Fitting a nanobody to a cyanobacterial DUF2642 protein

How does one binder cover a surface that is both charged and oily? The site on this DUF2642 domain-containing protein from Cyanobacteriota mixes arginines with valines, leucines and other nonpolar residues, largely along beta strands. Covering the nonpolar groups is favorable, but taking water away from the charges carries a cost.

The target sequence: MSAAQESARHPQLLDRLRHELGPEAQLVSVRQADSQRLRGVAVCAGRILSFVLEAEQNRLRTQPLFEVLEHRRLR

The starting nanobody: QVQLVESGGGSVQPGGSLRLSCVVSGYTISDLIMGWFRQVPGKGLEWVSGIDWEEGSTYYADSVKGRFTISQDNAKNTVYLQMNSLKPEDTAMYYCAALRFYDEDDDTDIYWGKGTQVTVSS

Folding the sequences together gives this model.
């Protein structure tokens, strides 16, 4: 499955990530965590982040995993 | 503790091919999201490709679509990146990464390999 096919499955997710993180955001992975939550990984402007989107509340949460600009790895 | 070891880098002419391997120890890769990233000295890290075995999904950055293929062999606990039609702009240190989701806390860890150099030059 390509990134274009994933965007077709979740058309509003990429738009939401780009709104929250910036226009260069890309989806790295997405999983249906349960009936109400999507989770996955995004990259944007030298940052690698995990995310959880809670569908009912329309709430996006992110956790930085790695920040390239400082040549550090977050755990 | 998850450990990742990349191999398969080297020097190649434009239009050539290389196959990178990443052997994982300390965890079963079918439970991880595996990915490849690359970095040119003095530049930021760029995501290249990812594979989520549980979802049966592969992902590629636009710059490598149609030229690179990610795959994994669960019996060997190894992920691969087949790189075809290589260009000078593909020159970089390539890093394997593993992302581990923790179901209870919505937490995610990322683990990195040491990297393997790919050089594409005429």

Nothing here has been made or assayed, so all structures and outcomes are computed. Numbering runs sequentially along each chain rather than by an antibody scheme. Mutations are always in the nanobody, and each variant is built on and compared with the current lead, initially the starting design.

Q: Is predicted binding impaired by F101G+D106S+I110W?

A: Yes, severely, and no reliable complex emerges. In the lead's CDR3, F101 lies against target R31, R39, G40 and V41, D106 forms salt bridges with target R37, R39 and R61, and I110 touches target I48 and L65. Losing a ring and a charge while adding bulk could each hurt, and their effects cannot be separated.

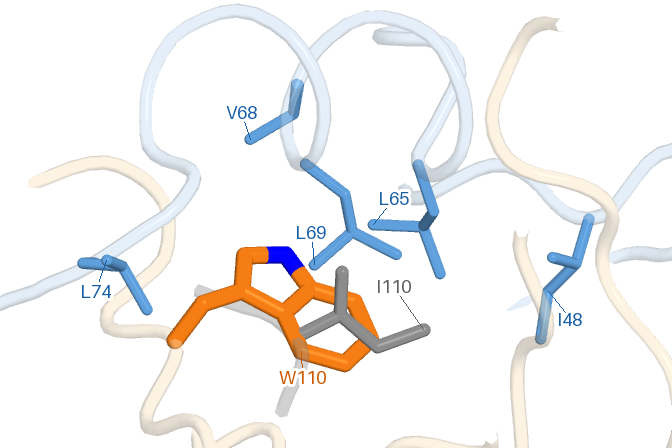
I110W near target I48, L65 and V68, with the old side chain gray, the new one orange and target residues blue. In every panel, a dashed line is a polar contact in that particular model; the text goes by what most predictions agree on, which may be fewer bonds.

Q: Should we expect T108L+D109E to bind worse than the current lead?

A: Yes, worse. In CDR3, leucine keeps T108's contact with target S50 and L65 but cannot supply its hydrogen bond to target R39. The backbone bonds from binder D106 and D107 to R39 also disappear, while position 109 has no lasting contact either way. The loop may need the threonine hydroxyl to settle.

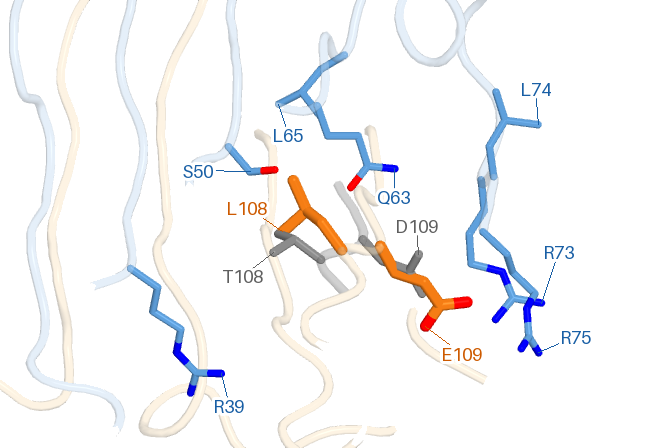
T108L+D109E with target R39, S50, Q63 and L65.

Q: Up, down or flat: what does S57D+Y59R do to predicted binding?

A: Up, and this becomes the current lead. Both original CDR2 residues hydrogen-bond to target E6. R59 now forms a salt bridge with it and rests against target L27 and V28, while D57 puts a like charge nearby. The new ion pair plausibly outweighs that repulsion, though neither mutation is tried alone.

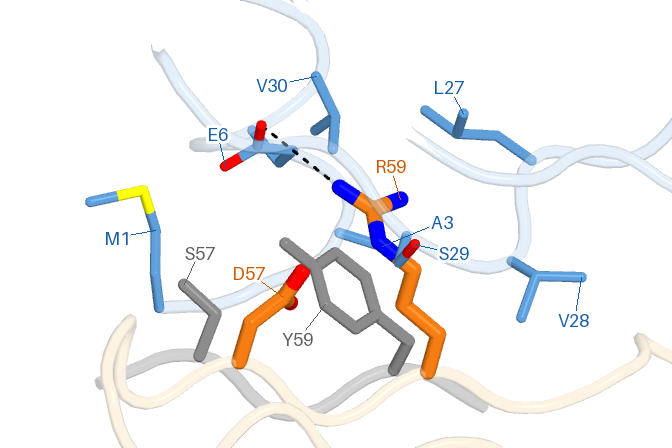
S57D+Y59R with target E6, L27, V28 and S29.

Q: Can G56W+R59T+Y102Q out-bind the current lead in the model?

A: No, it falls short. Threonine stays beside target V28 and bonds to its backbone, but gives up the salt bridge to target E6, a likely cost. W56 in CDR2 only grazes target M1, as glycine does, and Q102 in CDR3 keeps the backbone bond to target R39.

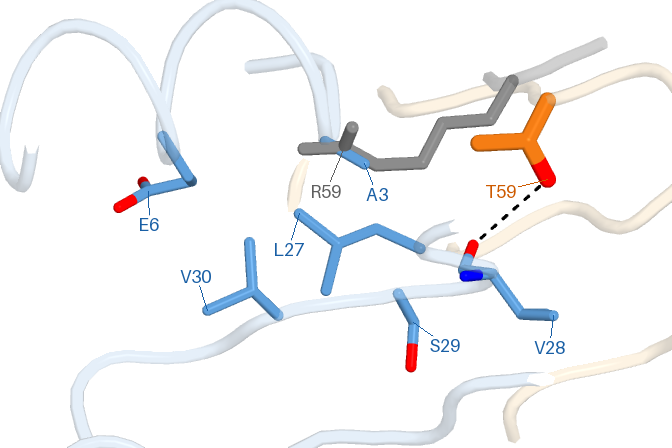
R59T with target E6, L27 and V28.

Q: Does D52R+R59Y+D107S impair predicted binding?

A: Yes, greatly, leaving no trustworthy pose. In the lead, CDR2's D52 pairs with target R31, R59 pairs with target E6, and CDR3's D107 bonds to target R39 through the backbone. Facing R31 with another positive charge is a reasonable suspect, but it is not isolated.

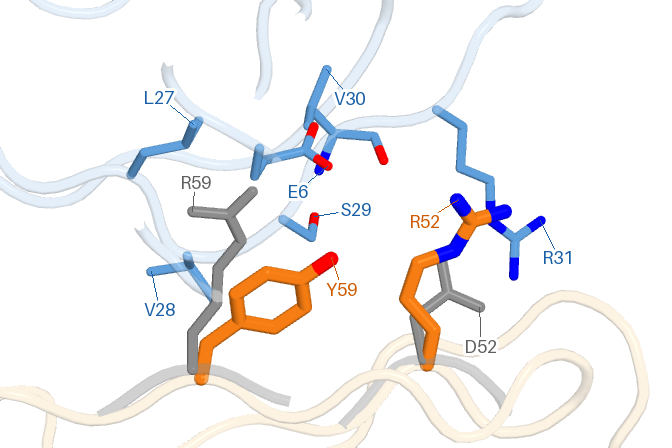
D52R+R59Y laid onto the earlier design's pose, with target E6, V28 and R31.

Q: In choosing what to keep, should we expect weaker binding from D52S+F101Y?

A: Yes, much weaker. Serine forfeits the salt bridge to target R31 and only brushes target S29 and V30. Tyrosine still covers target R39, G40 and V41 but leaves R31, as does binder E55, and the nanobody shifts. Releasing that arginine from several sides may explain the large drop.

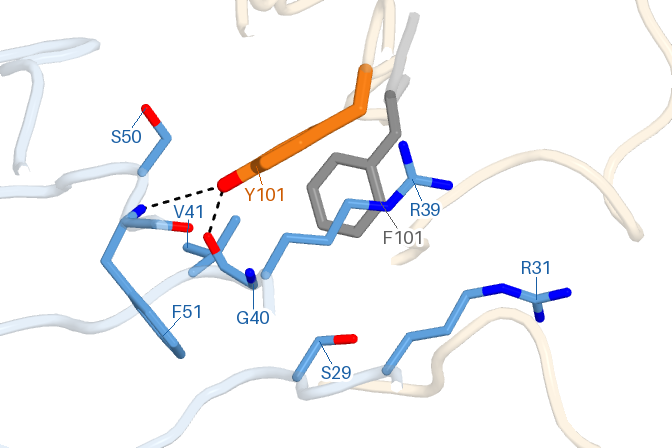
F101Y with target R31, R39, G40 and V41.

Q: Does D52S+D107A send predicted binding up, down or nowhere?

A: Down. A107 retains the backbone bond to target R39, which needs no particular side chain, but S52 again cannot pair with target R31. The pose moves, and binder R59 loses its bridge to target E6. New contacts with target A3 and V28 apparently do not compensate.

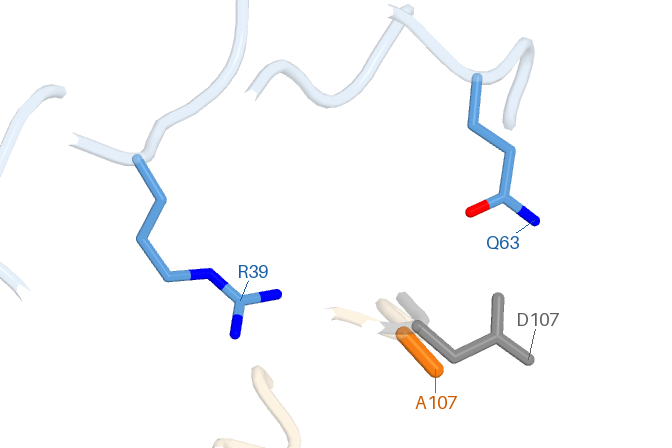
D107A with target R39 and Q63.

Q: Is E54G predicted to beat the current lead?

A: No, it does worse. This CDR2 glutamate forms a salt bridge with target R31, whereas glycine makes no persistent contact. The pose shifts, with binder W53 meeting R31 and E55 leaving it. The cause could be the lost contact or glycine's flexibility, and need not be charge.

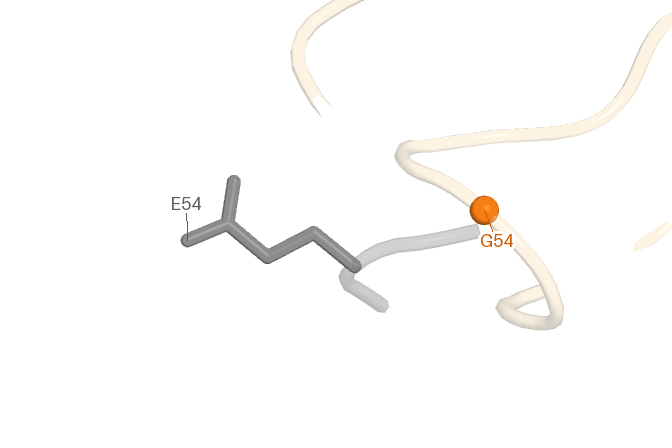
E54G with the old binder laid onto the new pose, and no target residue close enough to draw.

Q: Is modelled binding harmed by I33P?

A: Yes, it is. In CDR1, isoleucine touches target S29 and R31, while proline reaches only R31. The nanobody moves, E54 and E55 lose their hold on R31, and R59 leaves target V28. Proline's rigid, shorter side chain may unsettle the neighboring CDR2.

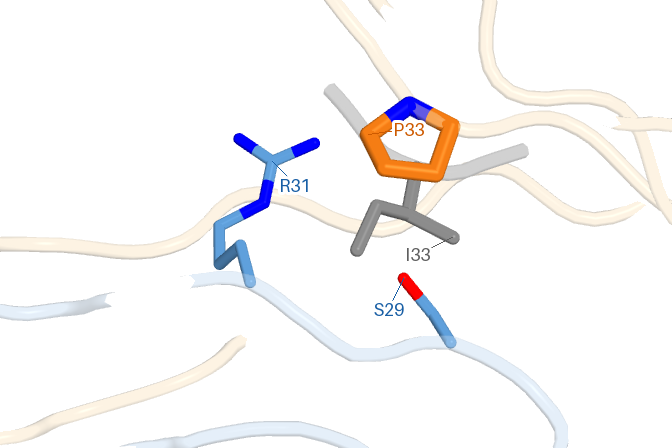
I33P with target S29 and R31.

Q: Would L99F be expected to bind worse than the current lead?

A: No, better, and it is carried forward. Leucine at this CDR3 position reaches only target V41, while phenylalanine extends to I48 and L65 too. Binder T108 gains a hydrogen bond to target S50, although E54's bridge to target R31 lapses. Fuller coverage of the nonpolar patch probably accounts for the gain.

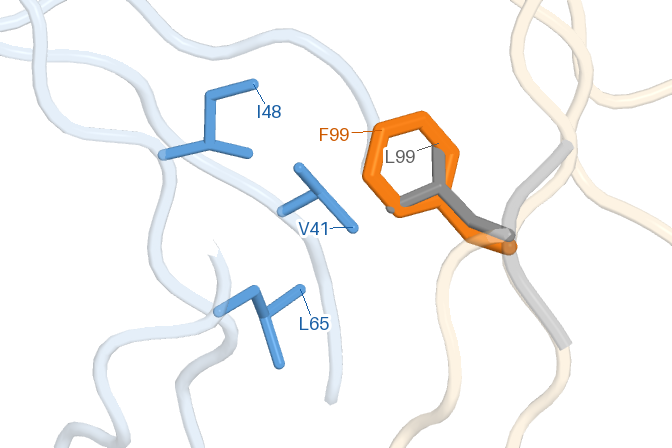
L99F with target V41, I48 and L65.

Q: Up, down or flat: where does D52E take predicted binding?

A: Down. Glutamate preserves the salt bridge to target R31 and adds close contact with it, while binder D107 loses a hydrogen bond to target Q63. These contacts do not clearly explain the decline. Aspartate's shorter reach may simply fit better.

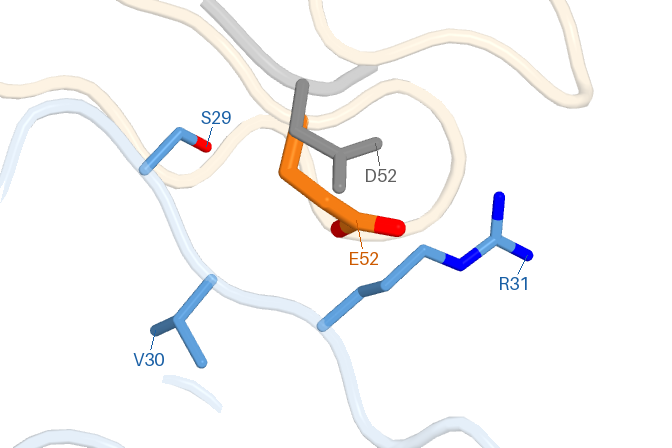
D52E with target S29, V30 and R31.

Q: Can I33V+R59Y+I110L outdo the lead's computed binding?

A: No, it is weaker. V33 keeps the contact with target S29, and L110 trades target I48 for F66 while staying on L65. Y59 lies along target L27, V28 and S29 but loses the bridge to E6. That loss is a plausible cause, even though binder E54 pairs with target R31 again.

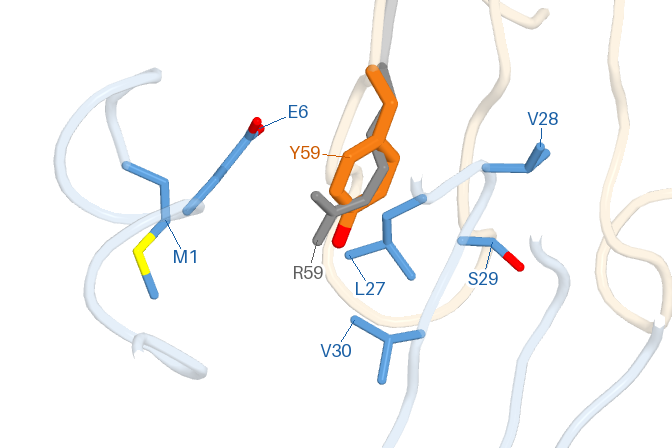
R59Y with target E6, L27, V28 and S29.

Q: Is predicted binding impaired by R59Y+F101E?

A: Yes, badly. Y59 touches target E6 without a salt bridge. E101 forms bridges with target R31 and R39, as does binder D103, but the ring's cover over target G40 and V41 is gone. The pose shifts and D52 parts from R31. Extra ion pairs seem a poor substitute for the original fit.

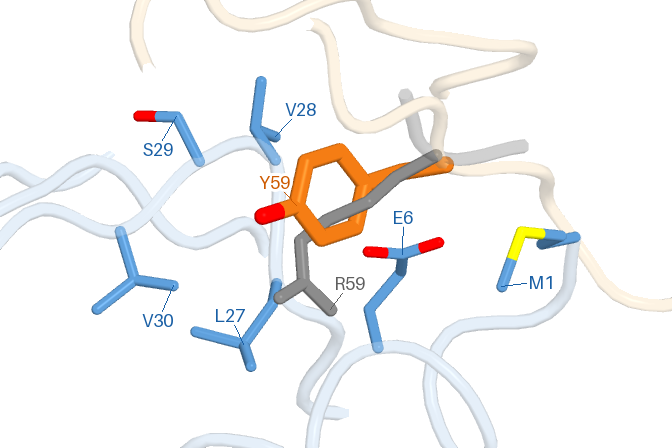
R59Y with target E6, V28 and S29.

Q: Should we expect E55R+R59Y+T108V to bind less well than the current lead?

A: Yes, far less well, and no dependable pose is found. In the lead, CDR2's E55 pairs with target R9 and touches R31, so arginine there risks repulsion. Tyrosine removes the charge facing target E6, and valine lacks the hydroxyl that bonds to target S50. Any of these may contribute.

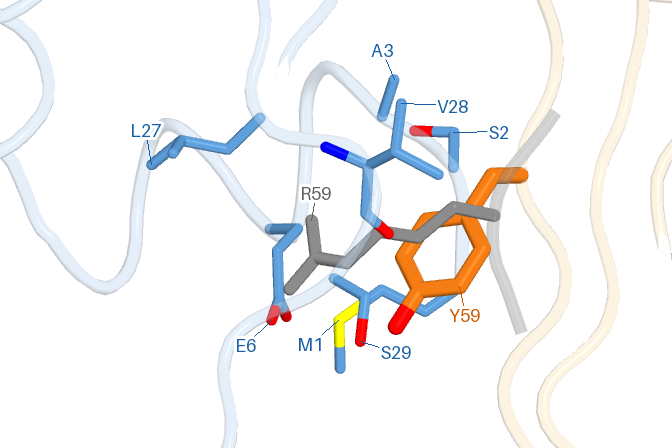
R59Y with target E6, L27 and V28.

Q: Is predicted binding up, down or flat with E54R+Y102H+I110L?

A: Up, making this the current lead. E54 has no stable contact by now, whereas R54 leans against target R31 despite their like charges, an arrangement arginines can adopt. H102 keeps the backbone bond to target R39, and L110 again swaps target I48 for F66. Binder E55's bridge to target R9 and D107's bond to target Q63 are lost. The contacts do not settle which mutation helps, and I110L also appears in a weaker variant.

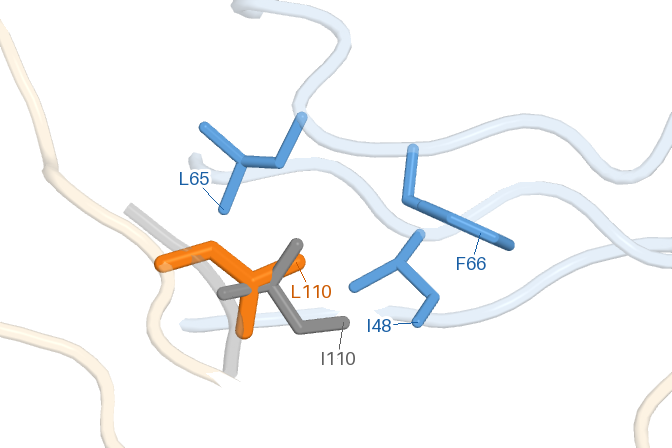
I110L with target I48, L65 and F66.

Q: Can G50P+D57I out-bind the current lead, as modelled?

A: No, it falls far short. In CDR2, proline presses against target V28, which glycine hardly reaches, and isoleucine replaces the like charge beside target E6 with a nonpolar contact. Yet the pose shifts and binder R59 leaves target L27 and V28. Proline may distort the backbone, or isoleucine may suit the polar setting poorly.

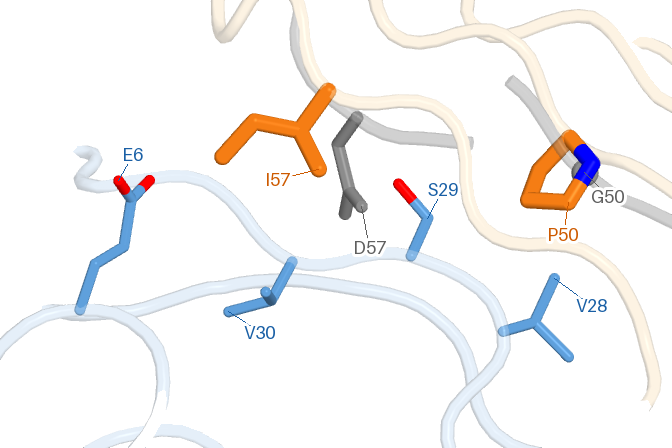
G50P+D57I with target E6, V28 and S29.

The best design carries E54R+S57D+Y59R+L99F+Y102H+I110L. It is predicted to bind far better than the start, with a confidently modelled interface.

Its sequence: QVQLVESGGGSVQPGGSLRLSCVVSGYTISDLIMGWFRQVPGKGLEWVSGIDWREGDTRYADSVKGRFTISQDNAKNTVYLQMNSLKPEDTAMYYCAAFRFHDEDDDTDLYWGKGTQVTVSS

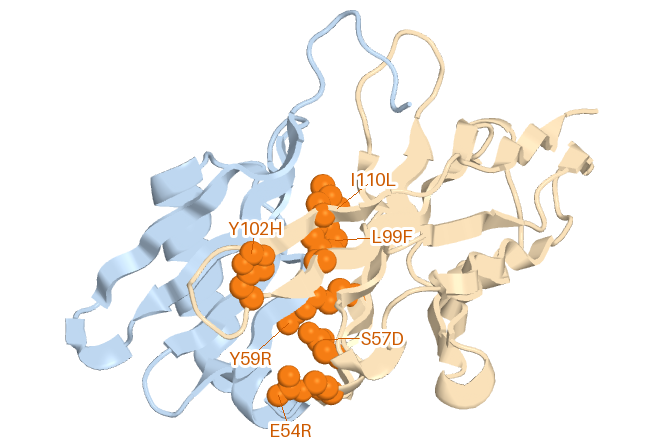
The whole final complex, with the target pale blue, the binder pale orange and side chains that differ from the start as orange spheres.

What does this target want? The predictions favor broad nonpolar cover, with phenylalanine at binder 99 over target V41, I48 and L65, phenylalanine at 101 across R31 and R39 to V41, and leucine or isoleucine at 110. Framework F37, L45, W47 and W112 extend that cover, though they are never varied.

Among polar groups, they favor aspartate at binder 52 facing target R31, aspartate at 106 near R37 and R61, threonine at 108, and CDR3 backbone bonds to R39. Arginine is favored at 59, although its replacements always come with other mutations, and in the final model it rests on target L27 and V28 without the E6 bridge. Position 54 need not be acidic.

The predictions argue against proline at binder 33, glycine at 54 and even a conservative change at 52. Less certainly, they discourage replacing F101, making 108 nonpolar, placing arginine at 55, or combining proline at 50 with isoleucine at 57. On this arginine-rich surface, they reward a close fit more reliably than added negative charge.